# Nanobody substitutions at a helical site on a bacterial recombinase

The site on this Pseudomonadota recombinase posed a problem of mixed chemistry. Its mostly helical surface set tryptophans, isoleucines and a phenylalanine among arginines and acidic residues. A binder had to cover oily side chains while accommodating charged neighbours, which are costly to separate from water.

Target sequence: MKGRTPTTAQKHFHDDLCRHIGCIACRFEGGFNDYVSLHHIDGRTKPDAHWLVLPLCGGHHQDNGTAVAVHPYKARFEERYGAQMDLLRWCIEWLQQRDMQVPDGALIAAGMIEGT

Starting nanobody sequence: QVQLQESGGGLVQPGGSLRLSCAASGFSKYMLFMNWVRQAPGEGREWVSSIMLSNGKTYYADSVKGRFTIARDNVKNTLYLLMDSLKSDDTAVYYCARPFGLRGNYDDDYFSWGQGTQVTVSS

Backbone model:
């Protein structure tokens, strides 16, 4: 099955992550890098796939020899930066603290509020 | 909302030791890192140490490496800073803080702060 197309709400959430947070792993290294793409924590085909995302720069997303990348080094990445779901929740909390709207779909998918 | 309260500060002589504590309450959600940050009189805030709560990995500023130890008691939800070989340069108000980013020195780098505890190192 091919990957899903993001909804308008998901695209706005993605834009806020990329623009306001940048690479979450670079922030852990004490830097800021807004040249990022979205890494899908649990693939692209499930209904909530586009909520479960992290903004990562090229070096932290795909191995190119410059950093500990989530692909293919998931275990080392998580040892260094924390569990990917915790990183997502951390990103969401940061946006909320700055009064940015985080769609309920993201909050439910991240386990931060209950679905109905 | 997270509430943080530091204790254990005091007056010590150079070469002395102190243990700072930070009680965390009001937690209902996820914590990834906890930090110690200090502010000397007339200075900006300086990151001191961090601990990653998931695996216990620790990080230190060069100025305190080898002398300070950060630790956490998950059962008590308490963060510690063990300070050995204290110098007059270590005189500051010490804060525990919940960070966004590992080495934040600015308020925007943190979700929440404690009220601080004074450490004074003088002969």
């Amino acid at each position: 099955m091919k990957g899903r197309t993001p909804t308008t709400a998901q695209k706005h959430f993605h834009d806020d992550l990329c623009r306001h947070i940048g690479c979450i792993a670079c922030r852990f290294e004490g830097g800021f890098n807004d040249y990022v793409s979205l890494h899908h924590i649990d693939g692209r085909t499930k209904p909530d796939a586009h909520w479960l995302v992290l903004p990562l720069c090229g070096g932290h997303h795909q191995d190119n020899g410059t950093a500990v990348a989530v692909h293919p080094y998931k275990a080392r990445f998580e040892e260094r930066y924390g569990a990917q779901m915790d990183l997502l929740r951390w990103c969401i909390e940061w946006l909320q603290q700055r009064d940015m709207q985080v769609p309920d779909g993201a909050l439910i998918a991240a386990g931060m509020i209950e679905g109905t | 909302q997270v509430q943080l309260q530091e204790s254990g500060g005091g007056l010590v002589q150079p070469g002395g030791s102190l243990r700072l504590s930070c009680a965390a309450s009001g937690f209902s959600k996820y914590m990834l890192f906890m930090n110690w940050v200090r502010q000397a009189p007339g200075e900006g805030r300086e990151w001191v140490s961090s601990i990653m709560l998931s695996n216990g990995k620790t990080y230190y500023a060069d100025s305190v490496k080898g002398r300070f130890t950060i630790a956490r008691d998950n059962v008590k939800n308490t963060l510690y800073l063990l300070m050995d070989s204290l110098k007059s340069d270590d005189t500051a108000v010490y804060y525990c803080a919940r960070p966004f980013g590992l080495r934040g020195n600015y308020d925007d780098d943190y979700f929440s702060w404690g009220q601080g505890t004074q450490v004074t190192v003088s002969s």

All structures and outcomes were computed rather than measured, with each effect judged by comparing predicted interfaces. Numbering ran sequentially along each chain, without an antibody scheme. Each mutant was made from and compared with the current lead, initially the starting nanobody.

## CDR3 against the target's tryptophans

The substitution G101A, in the binder's CDR3 loop, appeared detrimental to predicted binding. Glycine had only grazed target R27 and W90, and with alanine the nanobody could not be placed reliably. The loop may have needed a backbone shape or close approach that only glycine allowed, though the contacts did not settle this.

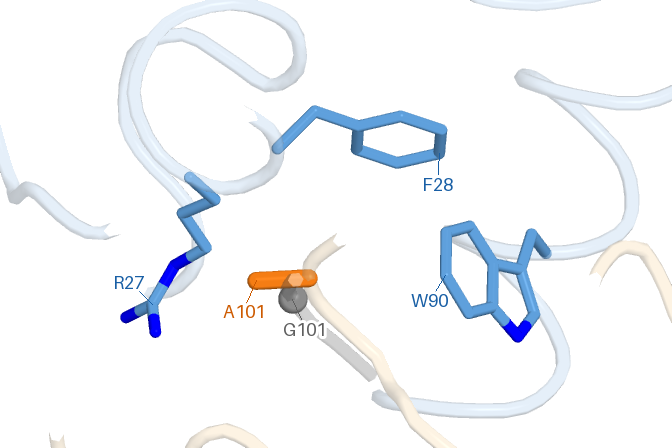
Binder G101A near target R27, F28 and W90, with the old residue in gray, the new one in orange and the target's residues in blue. Here and below, any dashes link polar atoms that lie close in one sampled model; the discussion ignores those that don't recur across predictions.

With F111V, also in CDR3, the binder was predicted to be looser than the current lead. Phenylalanine had rested against target W90, E93, W94 and Q97, with a backbone hydrogen bond to Q97. Valine yielded no dependable complex, perhaps because its short, branched side chain could not span that surface.

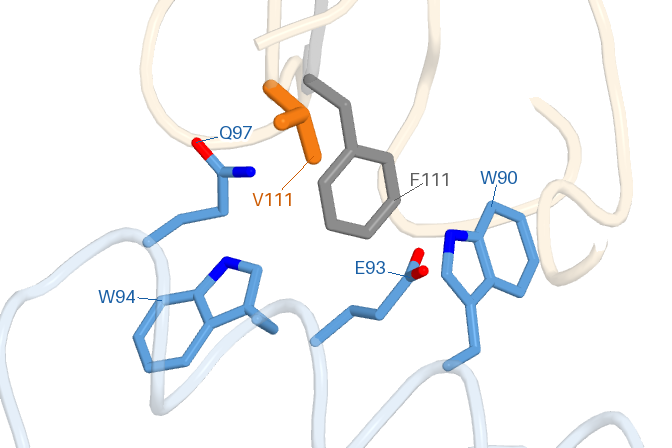
Binder F111V beside target W90, E93, W94 and Q97.

For F111W, the computed verdict was an impaired binder. Tryptophan preserved the aromatic character facing target W90 and W94, yet the binding arrangement became uncertain. Together with valine, this suggested that size and shape mattered as well as hydrophobicity.

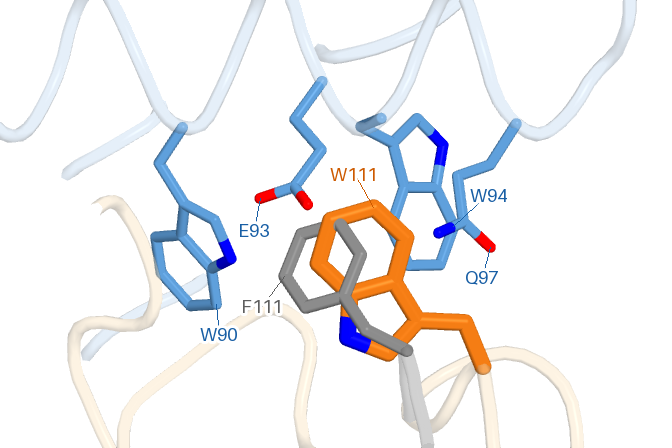
Binder F111W with target W90, E93, W94 and Q97.

F100E weakened the modelled interaction with the target. This CDR3 phenylalanine had nestled among target I21, I24, R27, W90, C91 and W94, whereas the glutamate mutant had no trustworthy placement. Burying a carboxylate in this largely nonpolar pocket probably cost more than the nearby arginine could repay. The starting design remained the current lead.

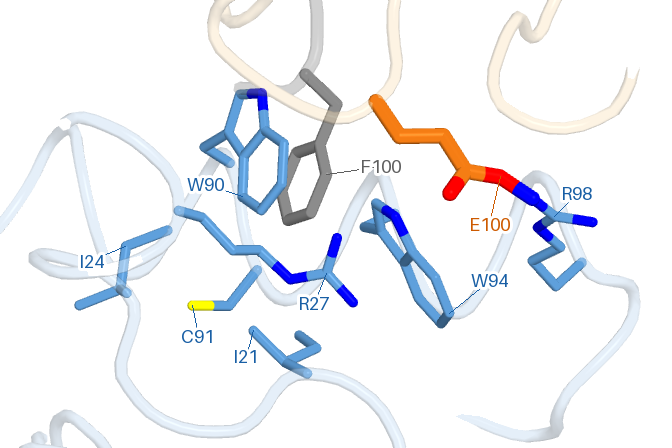
Binder F100E among target I21, I24, R27, W90, C91, W94 and R98.

## CDR1, CDR2 and the surface around target F28

M52Q, in CDR2, registered as a possible gain in predicted affinity. Methionine had lain against target Y81, while glutamine lay against target F28. Binder L102 also shifted from target F28 to E29. A polar amide may have suited this position better than a thioether, although the exchanged contacts offered no clear explanation. This mutant became the current lead.

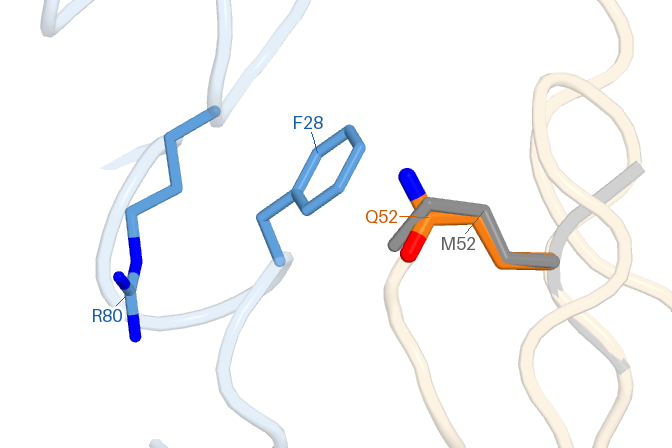
Binder M52Q near target F28 and R80, with the old binder superimposed on the new pose.

According to the structural model, Y30I in CDR1 with L102E in CDR3 greatly decreased binding. Binder Y30 had leaned on target R89, while binder L102 had touched target E29 and shared a backbone-to-backbone hydrogen bond with target R27. No reliable complex emerged. Losing a flat ring against arginine and bringing two glutamates together were both plausible causes, but their effects could not be separated.

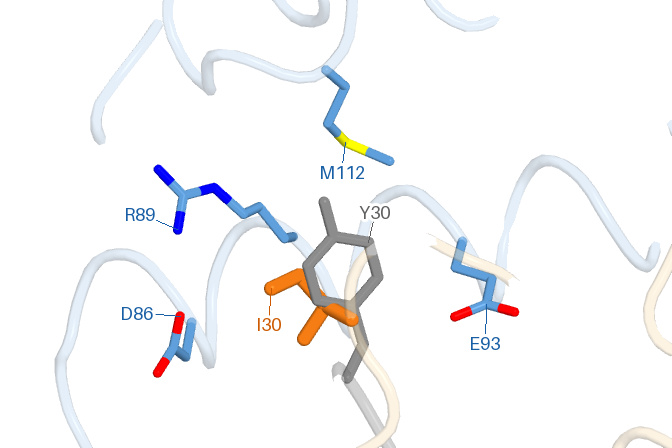
Binder Y30I beside target D86, R89, E93 and M112.

F33V in CDR1 with N105H in CDR3 appeared beneficial to predicted binding. Valine kept the contacts that phenylalanine had made with target F28 and W90. Asparagine had only brushed target G30, G31 and F32, whereas histidine formed a hydrogen bond to the backbone of target G30.

Elsewhere, binder L32 gained contact with target D86 and L87, and binder Q52 gained a hydrogen bond to the backbone of target R80. Binder L102 left target E29, and binder D109 lost a salt bridge to target R27. The smaller valine may have let the loops settle, or histidine may have secured the edge of the site, but neither was tested alone. Both were carried forward with Q52.

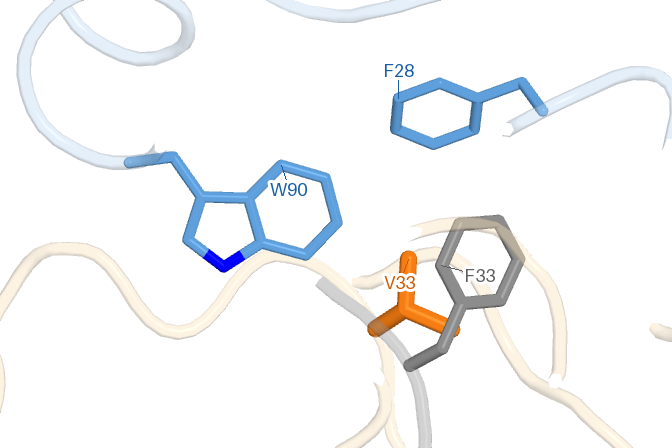
Binder F33V against target F28 and W90.

## The end of CDR3 and the flanking contacts

With F111E, the binder was predicted to be far looser than the current lead. The phenylalanine ring had still covered target W90, E93, W94 and Q97, and glutamate left the complex unresolved. It probably both removed nonpolar packing and brought a negative charge too near target E93.

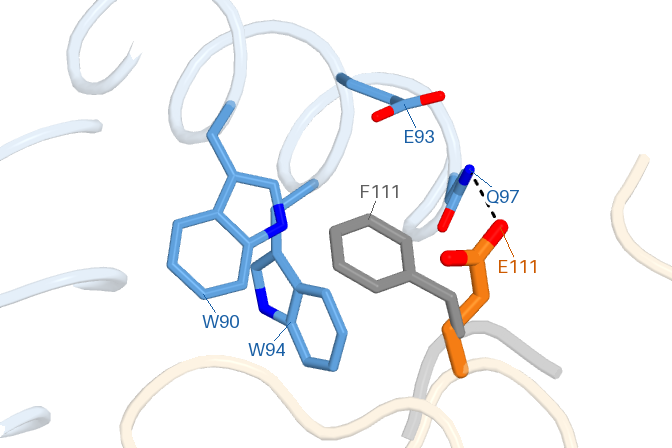
Binder F111E facing target W90, E93, W94 and Q97.

For Y30N with Y110L, the computed verdict was a severely impaired binder. Binder Y30 had contacted target R89 and M112, while Y110 in CDR3 had only skimmed target W94 and Q97. The mutant's position on the target was uncertain. Asparagine offered less packing surface than tyrosine, but either substitution could have been responsible.

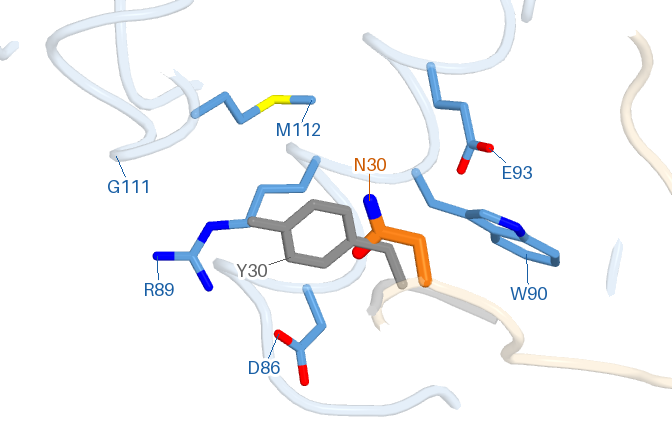
Binder Y30N, superimposed on the earlier design's pose, near target D86, R89, W90, E93, G111 and M112.

F111W, now made in the lead carrying Q52, V33 and H105, greatly weakened the modelled interaction. Tryptophan still met target W90, E93 and W94, but both the packing and the backbone hydrogen bond with target Q97 disappeared. Binder L32 also lost target L87. The larger ring may have shifted the nanobody enough to disturb contacts beyond its own neighbourhood.

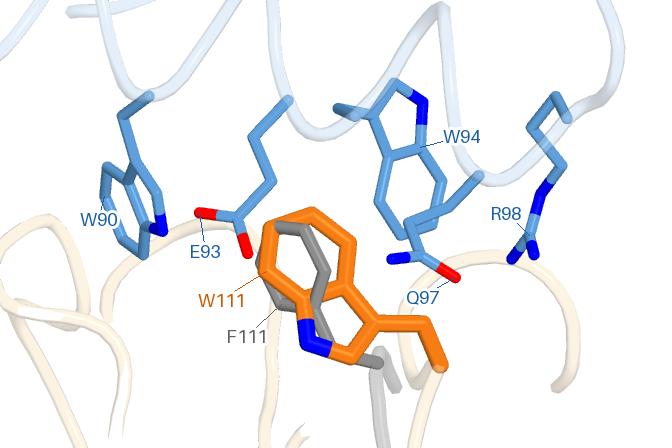
Binder F111W beside target W90, E93, W94, Q97 and R98.

Q52R with P99G registered as a large loss in predicted affinity. Binder Q52 had touched target F28 and hydrogen-bonded to the backbone of target R80, while P99 in CDR3 had made only glancing contact with target W90. The pair gave no dependable arrangement. Arginine might have been repelled by target R80, and glycine might have loosened a loop that proline had stiffened; neither explanation was isolated.

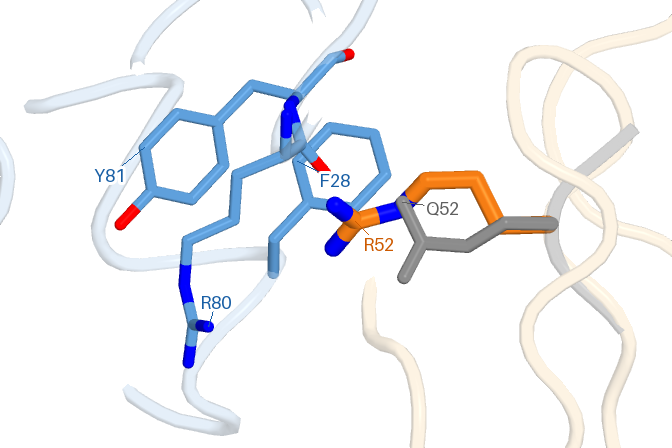
Binder Q52R, superimposed on the earlier design's pose, near target F28, R80 and Y81.

In the structural model, Y110R sharply decreased binding. Tyrosine had scarcely reached target W94 and Q97, yet the arginine mutant could not be positioned with confidence. Direct contacts did not explain so large an effect. The tyrosine may instead have supported the fold of CDR3.

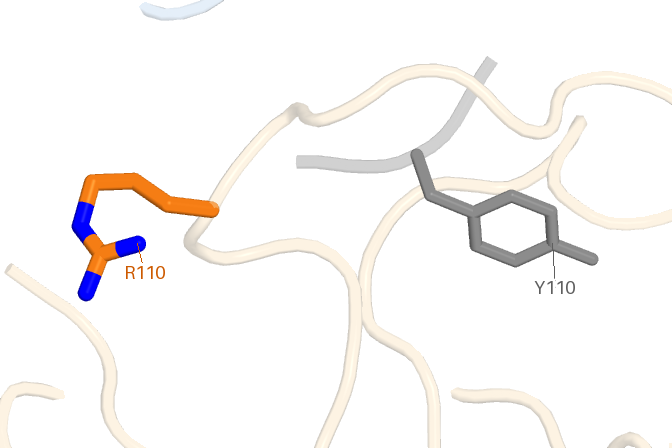
Binder Y110R, superimposed on the earlier design's pose, with no target residue close enough to be drawn.

## The pocket between target I21 and W94

F100L appeared beneficial to predicted binding. Leucine retained phenylalanine's contacts with target I21, I24, R27, W90 and W94, giving up only C91. The pocket therefore did not seem to require an aromatic ring. A smaller nonpolar side chain may have fitted more comfortably, although no added contact accounted for the gain. L100 joined the current lead.

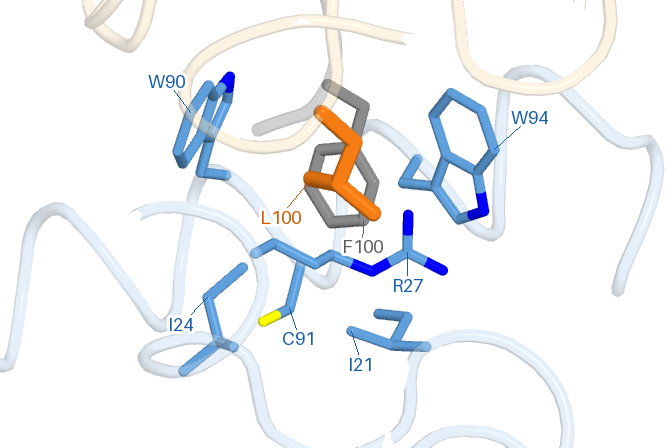
Binder F100L among target I21, I24, R27, W90, C91 and W94.

With L100D, the binder was expected to be far looser than the current lead. Leucine's fit among the target's isoleucines and tryptophans gave way to an uncertain complex. Aspartate branches much like leucine but is charged, so this result, like that for glutamate, pointed to the cost of burying an acid in the pocket.

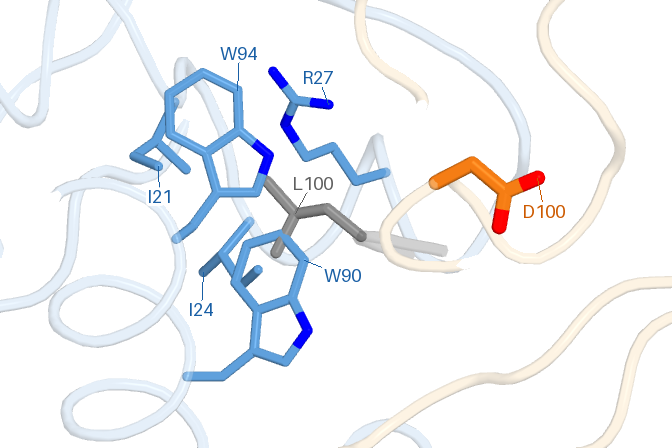
Binder L100D among target I21, I24, R27, W90 and W94.

## Along the helix from target D86 to R98

Y30D registered as a steep loss in predicted affinity. Tyrosine had lain against target R89 and M112. Aspartate kept the R89 contact but lost M112 and sat close to the similarly charged target D86. Binder S28 also lost its hydrogen bond to target E93, and binder L32 parted from target L87. Charge repulsion and the missing ring probably both contributed.

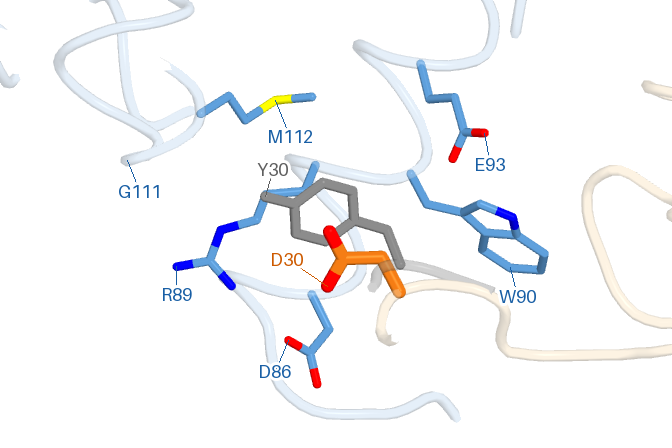
Binder Y30D near target D86, R89, W90, E93, G111 and M112.

According to the model, V33D with D108Y greatly decreased binding. Binder V33 had sat against target F28 and W90, and D108 in CDR3 had made a backbone hydrogen bond to target R98. The mutant had no reliable placement. An acid against two aromatic rings was a plausible liability, as was removing one near an arginine, but their shares remained unknown. Neither substitution was kept.

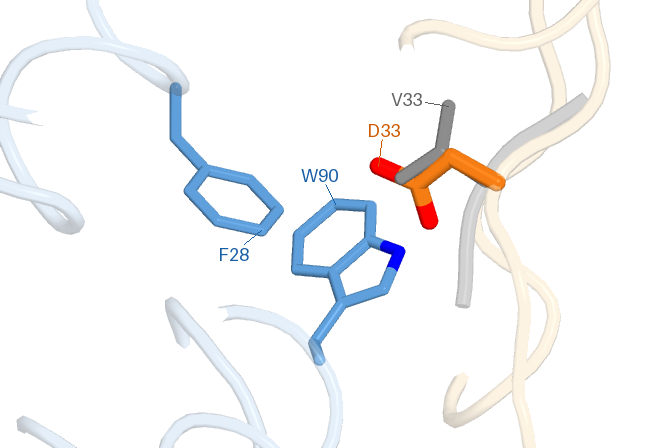
Binder V33D, superimposed on the earlier design's pose, beside target F28 and W90.

## The interface as a whole

The best design carried F33V, M52Q, F100L and N105H. It ranked far above the starting nanobody, and its interface was predicted with confidence.

Final nanobody sequence: QVQLQESGGGLVQPGGSLRLSCAASGFSKYMLVMNWVRQAPGEGREWVSSIQLSNGKTYYADSVKGRFTIARDNVKNTLYLLMDSLKSDDTAVYYCARPLGLRGHYDDDYFSWGQGTQVTVSS

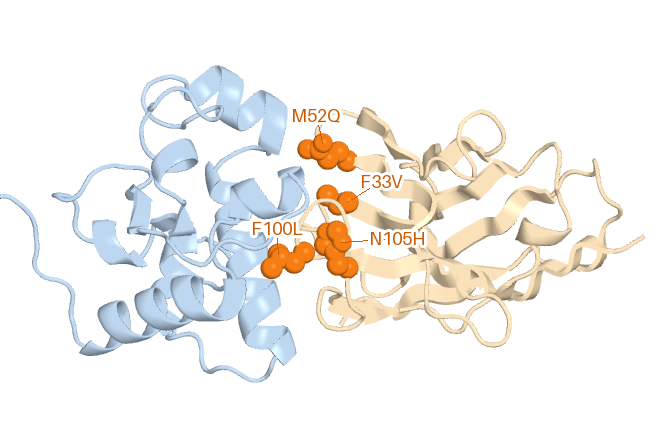
The whole final complex, with the target in pale blue, the binder in pale orange and the side chains that differ from the start as orange spheres.

The predictions favored two nonpolar CDR3 anchors around target W90 and W94. At binder position 100, leucine ranked above phenylalanine. At 111, phenylalanine ranked above valine, tryptophan and glutamate. In CDR1, the preferred design kept tyrosine at 30 against target R89 and M112, with nonpolar L32 and V33 against target W90.

Polar contacts surrounded this core. Binder Q52, N55, L102 and H105 hydrogen-bonded to the target backbone, binder S28 and R98 engaged target E93, and the backbone of binder D108 reached target R98. Among these, glutamine at 52 was favored as a single substitution, while H105 was supported only in combination with V33.

The predictions argued against acids at binder positions 30, 100 and 111 and, less certainly because those substitutions came in pairs, at 33 and 102. They also favored keeping binder G101 and Y110, whose slight contact with the target did not make them safe to replace.